Mutations in an antibody Fv against an Aerosakkonema DUF2283 domain-containing protein

Target sequence: MNIHYDPEVDALYIELLPLAPGTAENRELTEDIIADYSADGKLAGLEILDASQVLGEQLQEIIVEDASVGVIHRLALL

Starting Fv: VH: EVQLVESGGGLVQPGGSLRLSCAASGFTFSDYAMHWVRQAPGKGLEWVASIYPESGATYYADSVKGRFTISADTSKNTAYLQMNSLRAEDTAVYYCARALSAVIKTGMGYWGQGTLVTVSS VL: DIQMTQSPSSLSASVGDRVTITCRASQSIIPYLAWYQQKPGKAPKLLIYSARSLQSGVPSRFSGSRSGTDFTLTISSLQPEDFATYYCQQQQSTRVTFGQGTKVEIK

The site on this DUF2283 protein is largely acidic. HC CDR3 covers Asp6, Glu8, Val9 and Tyr13, and shares Asn26 and Glu47 with LC CDR1. LC arginines pair with Glu28, Glu31 and Asp32, while HC CDR2 and LC CDR3 meet the loop at Pro21 and Gly22.

Binder residues are labelled HC (heavy chain) or LC (light chain), and unlabelled residues are the target's. Numbering is sequential along each chain. Every structure and binding outcome here is a computational prediction, not a measurement.

1. Introduced into the starting Fv, HC p.Ser101His produces a predicted gain in binding. This CDR3 position trades a hydrogen bond to Asp6 for packing against it and keeps Val9. Neighbouring HC Val103 and HC Ile104 lose some packing, while LC Tyr49 gains a hydrogen bond to the Val9 backbone. The imidazole may cover this patch better than a small hydroxyl. The candidate becomes the current lead.

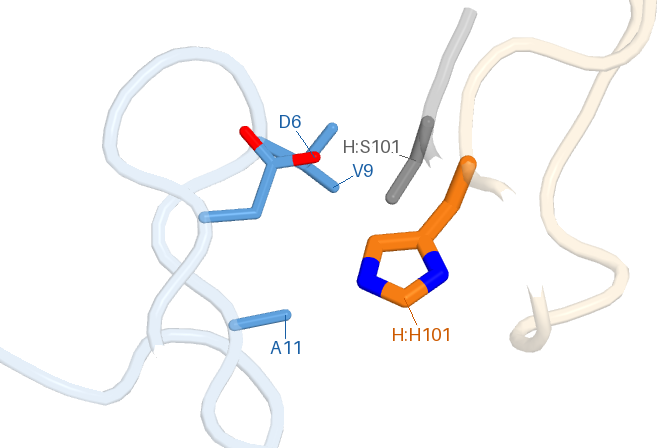
HC p.Ser101His beside Asp6, Val9 and Ala11, with the old side chain gray, the new one orange and target residues blue. Here and below, any dashes link polar atoms that lie close in one sampled model; only those that persist from model to model count as bonds in the text.

2. HC p.Tyr59Asn + HC p.Val103Ala + LC p.Tyr32Leu is expected to lower affinity sharply. In the current lead, HC Tyr59 hydrogen-bonds to the Gly22 backbone, HC Val103 rests against Tyr13, and LC Tyr32 bonds to Asn26 and Glu47. The candidate cannot be placed reliably on the target. Shortening all three side chains probably removes too much support, but none can be singled out.

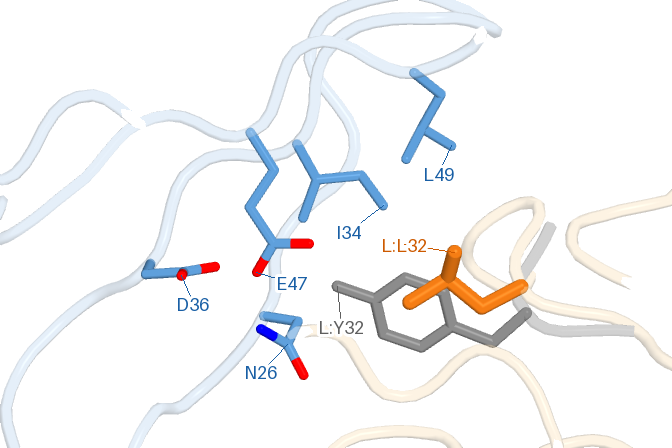
LC p.Tyr32Leu with Asn26, Ile34, Asp36, Glu47 and Leu49.

3. The next candidate carries LC p.Pro31Val and is modelled as a tighter binder than the current lead. The CDR1 proline lies against Ile34 and Leu49, whereas valine only grazes these and Glu31, so its own contacts do not explain the gain. Adjacent LC Ile30 now reaches Arg27, perhaps because the loop settles differently without proline. The valine is kept.

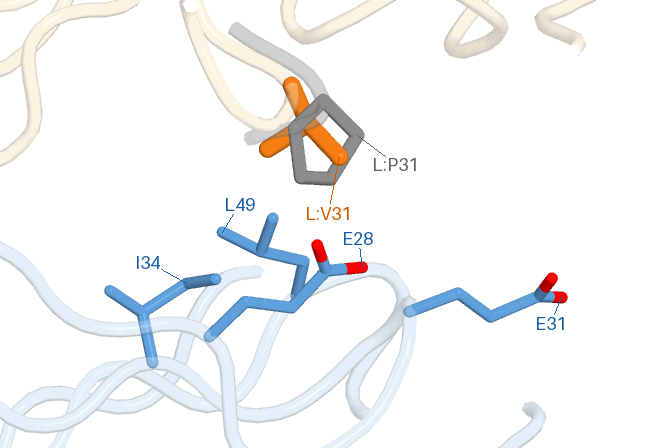
LC p.Pro31Val with Glu28, Glu31, Ile34 and Leu49.

4. LC p.Tyr49Glu: a worse binder, by prediction. This framework tyrosine sits against Val9 and hydrogen-bonds to its backbone. Glutamate loses the bond and hardly reaches Val9, and new contact between HC Leu100 and Glu8 does not compensate. Losing the ring is a likely cost, possibly compounded by negative charge near Glu8 and Asp10.

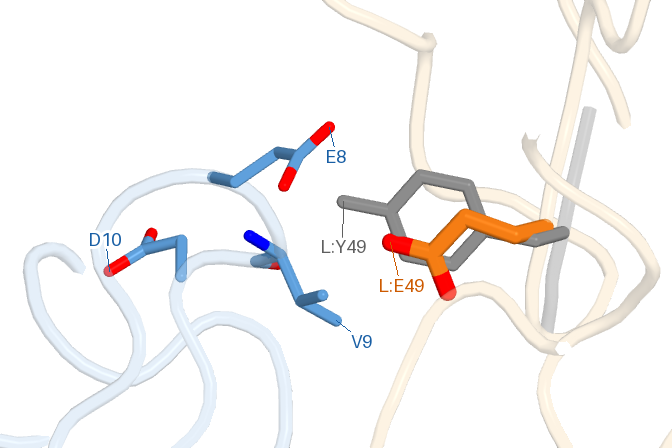
LC p.Tyr49Glu near Glu8, Val9 and Asp10.

5. The HC p.Ile104Pro form is predicted to perform far worse than the current lead. The CDR3 isoleucine leans on Glu47 and Leu49, and with proline no dependable binding geometry emerges. Proline offers less hydrophobic reach and restricts the backbone, either of which could unseat the loop.

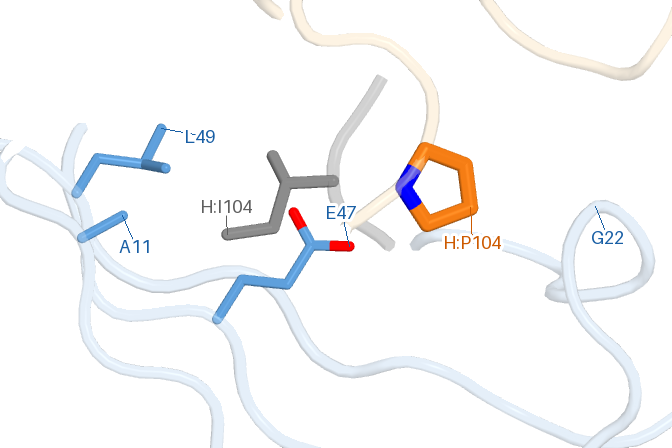
HC p.Ile104Pro laid onto the earlier design's pose, with Ala11, Gly22, Glu47 and Leu49.

6. Introduced into the current lead, HC p.Leu100Met produces essentially no change in computed binding. In CDR3, leucine touches Val9, and methionine extends to Glu8 as well. Extra nonpolar contact with a charged residue is apparently worth little here, and leucine stays.

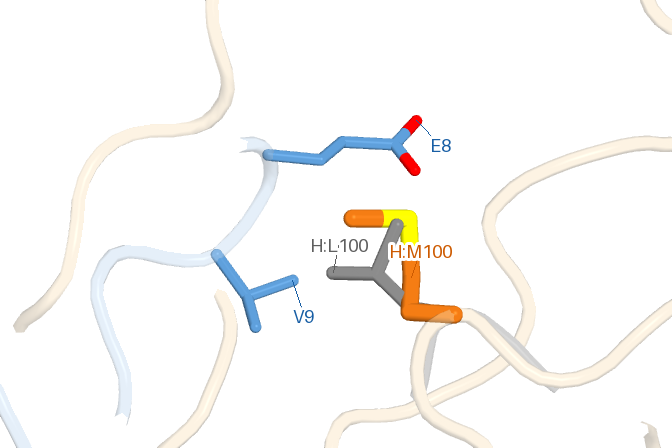
HC p.Leu100Met beside Glu8 and Val9.

7. HC p.Ala57Ile is expected to raise affinity. The CDR2 alanine makes no consistent contact, while isoleucine brushes Ala20, Pro21 and Thr23, and the hydrogen bond from HC Tyr59 to the Gly22 backbone reappears. The larger side chain may help seat CDR2 against this target loop. This candidate takes over as the current lead.

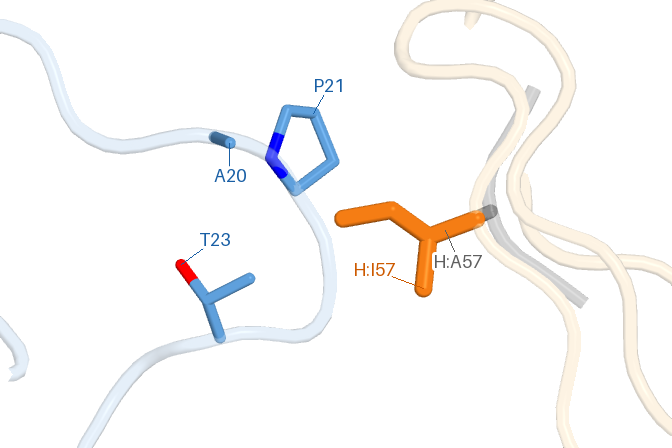
HC p.Ala57Ile near Ala20, Pro21 and Thr23.

8. With HC p.Tyr110Arg + LC p.Tyr32Arg + LC p.Ser50Arg, the Fv is modelled as a far looser binder than the current lead. Beforehand, HC Tyr110 hydrogen-bonds to Glu8, LC Tyr32 bonds to Asn26 and Glu47, and LC Ser50 skims Leu49. Afterwards the complex is too uncertain to assign contacts. Positive charge seems no substitute for fit, even on an acidic surface, though the three effects cannot be separated.

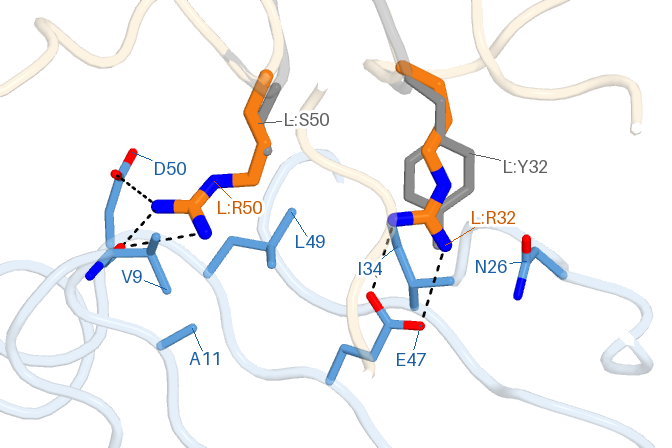
LC p.Tyr32Arg + LC p.Ser50Arg among Val9, Asn26, Ile34, Glu47, Leu49 and Asp50.

9. HC p.Leu100Phe: no appreciable change in predicted binding. Like methionine, phenylalanine adds Glu8 to the Val9 contact. Elsewhere, Asp50 gains a salt bridge from LC Arg52 and a hydrogen bond from LC Ser53, and LC Ile30 exchanges Arg27 for Ile34. The added contacts bring no net benefit, so the current lead stands.

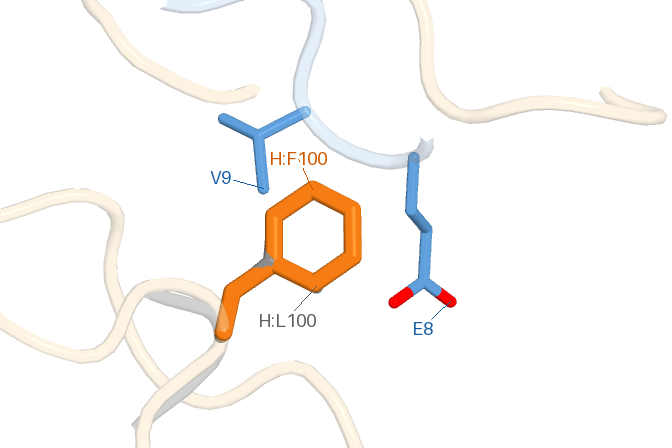
HC p.Leu100Phe beside Glu8 and Val9.

10. The HC p.Val103Ile form is computed to perform about on a par with the current lead. Both side chains rest against Tyr13, suggesting that this CDR3 position has room for another carbon but gains nothing from it. Valine is retained.

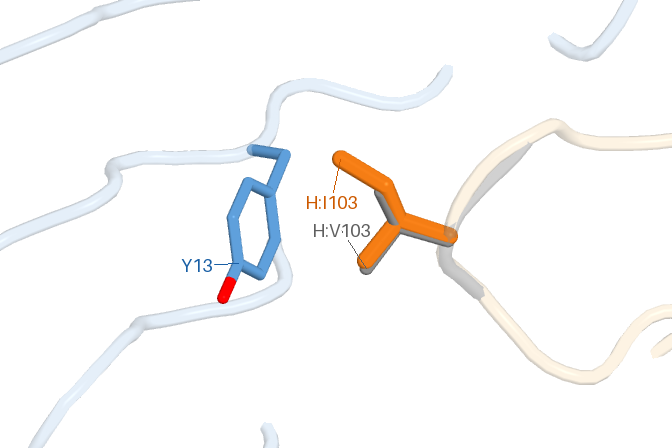
HC p.Val103Ile beside Tyr13.

11. Introduced into the current lead, HC p.Leu100Phe + LC p.Gln55Arg + LC p.Gln92Tyr produces a predicted gain in binding. The contact changes repeat those of candidate 9, including the bonds to Asp50. LC Arg55 in CDR2 only grazes Glu8, and LC Tyr92 in CDR3 only grazes Asn26, just as the glutamines do. Since phenylalanine alone is neutral, at least one LC mutation seems necessary, but the contacts do not show which or why. All three are carried forward.

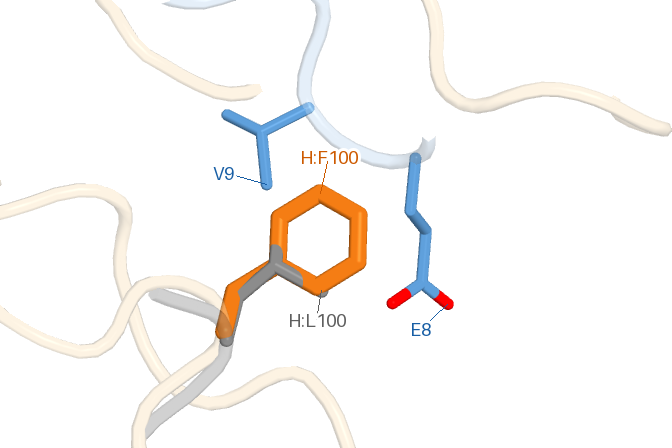
HC p.Leu100Phe with Glu8 and Val9.

12. HC p.Phe100Leu + HC p.His101Ser + HC p.Lys105Pro is expected to lower affinity greatly. The first two restore starting residues: leucine still meets Glu8 and Val9, serine recovers its bond to Asp6, and the original packing of HC Val103 and HC Ile104 returns. Proline forfeits the lysine's hydrogen bond to Asn26 and scarcely reaches Glu47, and the LC bonds to Asp50 disappear. The proline is a plausible contributor, but the favourable histidine is lost too, so the cause is unresolved.

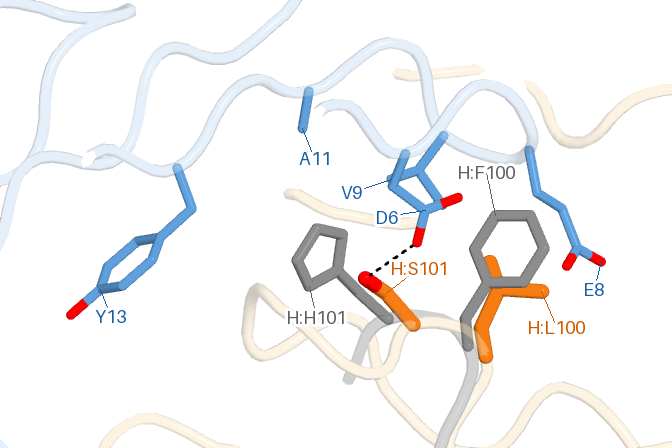
HC p.His101Ser + HC p.Phe100Leu with Asp6, Glu8, Val9, Ala11 and Tyr13.

13. Here the mutation is HC p.Val103Tyr, and the modelled result is a much looser binder than the current lead. Tyrosine keeps the Tyr13 contact and adds His4, but HC Tyr110 stops packing against Glu8 and LC Arg52 loses its salt bridge to Glu31. Given that isoleucine is tolerated, the ring may be bulky enough to shift the Fv on the target.

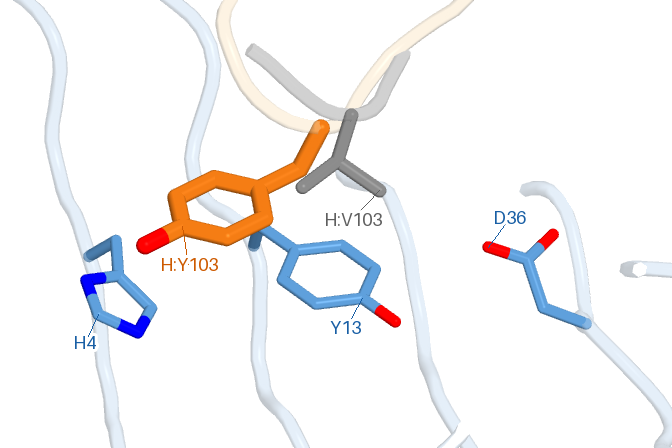
HC p.Val103Tyr near His4, Tyr13 and Asp36.

14. LC p.Tyr49Lys: weaker predicted binding. Lysine preserves both the Val9 packing and the backbone hydrogen bond. HC Ile104 picks up Tyr13 and HC Thr106 picks up Val9, but the salt bridge from LC Arg52 to Asp50 breaks. With both charges now disfavoured here, the position probably prefers tyrosine's neutral aromatic surface.

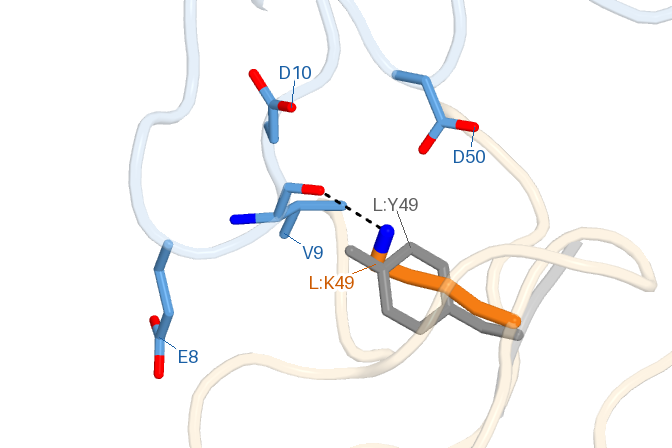
LC p.Tyr49Lys near Glu8, Val9, Asp10 and Asp50.

15. The LC p.Ser50Thr form is predicted to bind about as well as the current lead. The added methyl in CDR2 firms up a glancing contact with Leu49, and LC Val31 settles against Ile34, while LC Arg52 loses its pairing with Glu31. These changes may cancel, and serine stays.

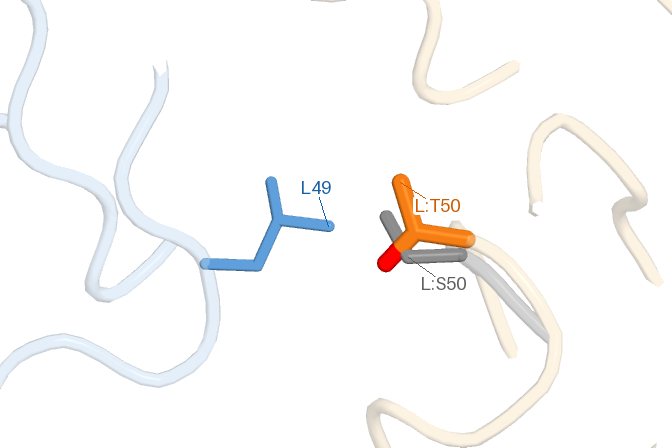
LC p.Ser50Thr beside Leu49.

16. Introduced into the current lead, HC p.Ile57Met leaves computed binding about the same. Isoleucine's light touch across Ala20, Pro21 and Thr23 becomes closer contact with Thr23 alone, and HC Ser55 packs against Ala20 and Pro21. Either hydrophobic side chain seems to serve, and isoleucine is retained.

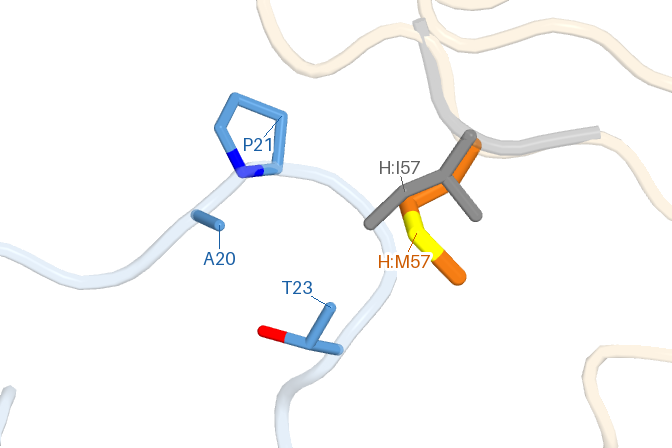
HC p.Ile57Met near Ala20, Pro21 and Thr23.

The best design overall is candidate 11, predicted to bind far better than the starting Fv and with a confidently modelled interface. It carries HC p.Ala57Ile + HC p.Leu100Phe + HC p.Ser101His + LC p.Pro31Val + LC p.Gln55Arg + LC p.Gln92Tyr.

Final Fv: VH: EVQLVESGGGLVQPGGSLRLSCAASGFTFSDYAMHWVRQAPGKGLEWVASIYPESGITYYADSVKGRFTISADTSKNTAYLQMNSLRAEDTAVYYCARAFHAVIKTGMGYWGQGTLVTVSS VL: DIQMTQSPSSLSASVGDRVTITCRASQSIIVYLAWYQQKPGKAPKLLIYSARSLRSGVPSRFSGSRSGTDFTLTISSLQPEDFATYYCQQQYSTRVTFGQGTKVEIK

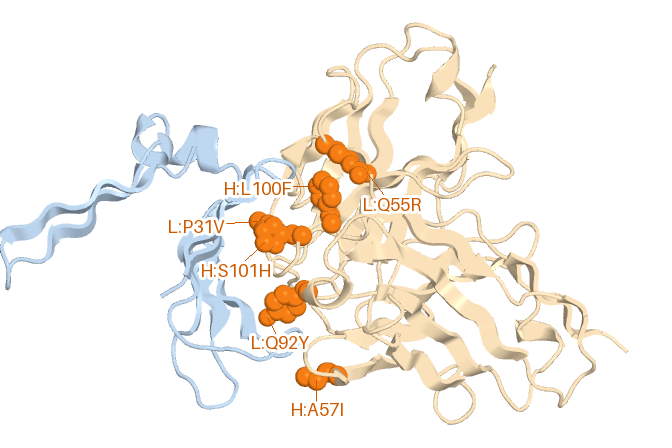
The final complex, with the target pale blue, the binder pale orange and side chains that differ from the start as orange spheres.

For this target, the predictions favour an HC CDR3 with histidine at 101 against Asp6 and Val9, valine or isoleucine at 103 against Tyr13, and isoleucine at 104 against Glu47 and Leu49. HC position 100 accepts leucine, methionine or phenylalanine. Around that loop, they favour LC Tyr49 on Val9, valine over proline at LC 31, and isoleucine or methionine at HC 57 beside the Pro21 loop. LC Arg55 and LC Tyr92 are supported only in combination with HC Phe100.

The best model also keeps a polar network. LC Tyr32 bonds to Asn26 and Glu47, HC Lys105 to Asn26, HC Tyr110 to Glu8, and HC Ser55 and HC Tyr59 to the backbone of Pro21 and Gly22. LC Arg66 pairs with Glu28, and LC Arg52 with Glu31, Asp32 and Asp50. The predictions argue against proline at HC 104 and possibly HC 105, tyrosine at HC 103, either charge at LC 49, and replacing several hydrogen-bonding tyrosines at once, even with arginines that appear to complement the acidic surface.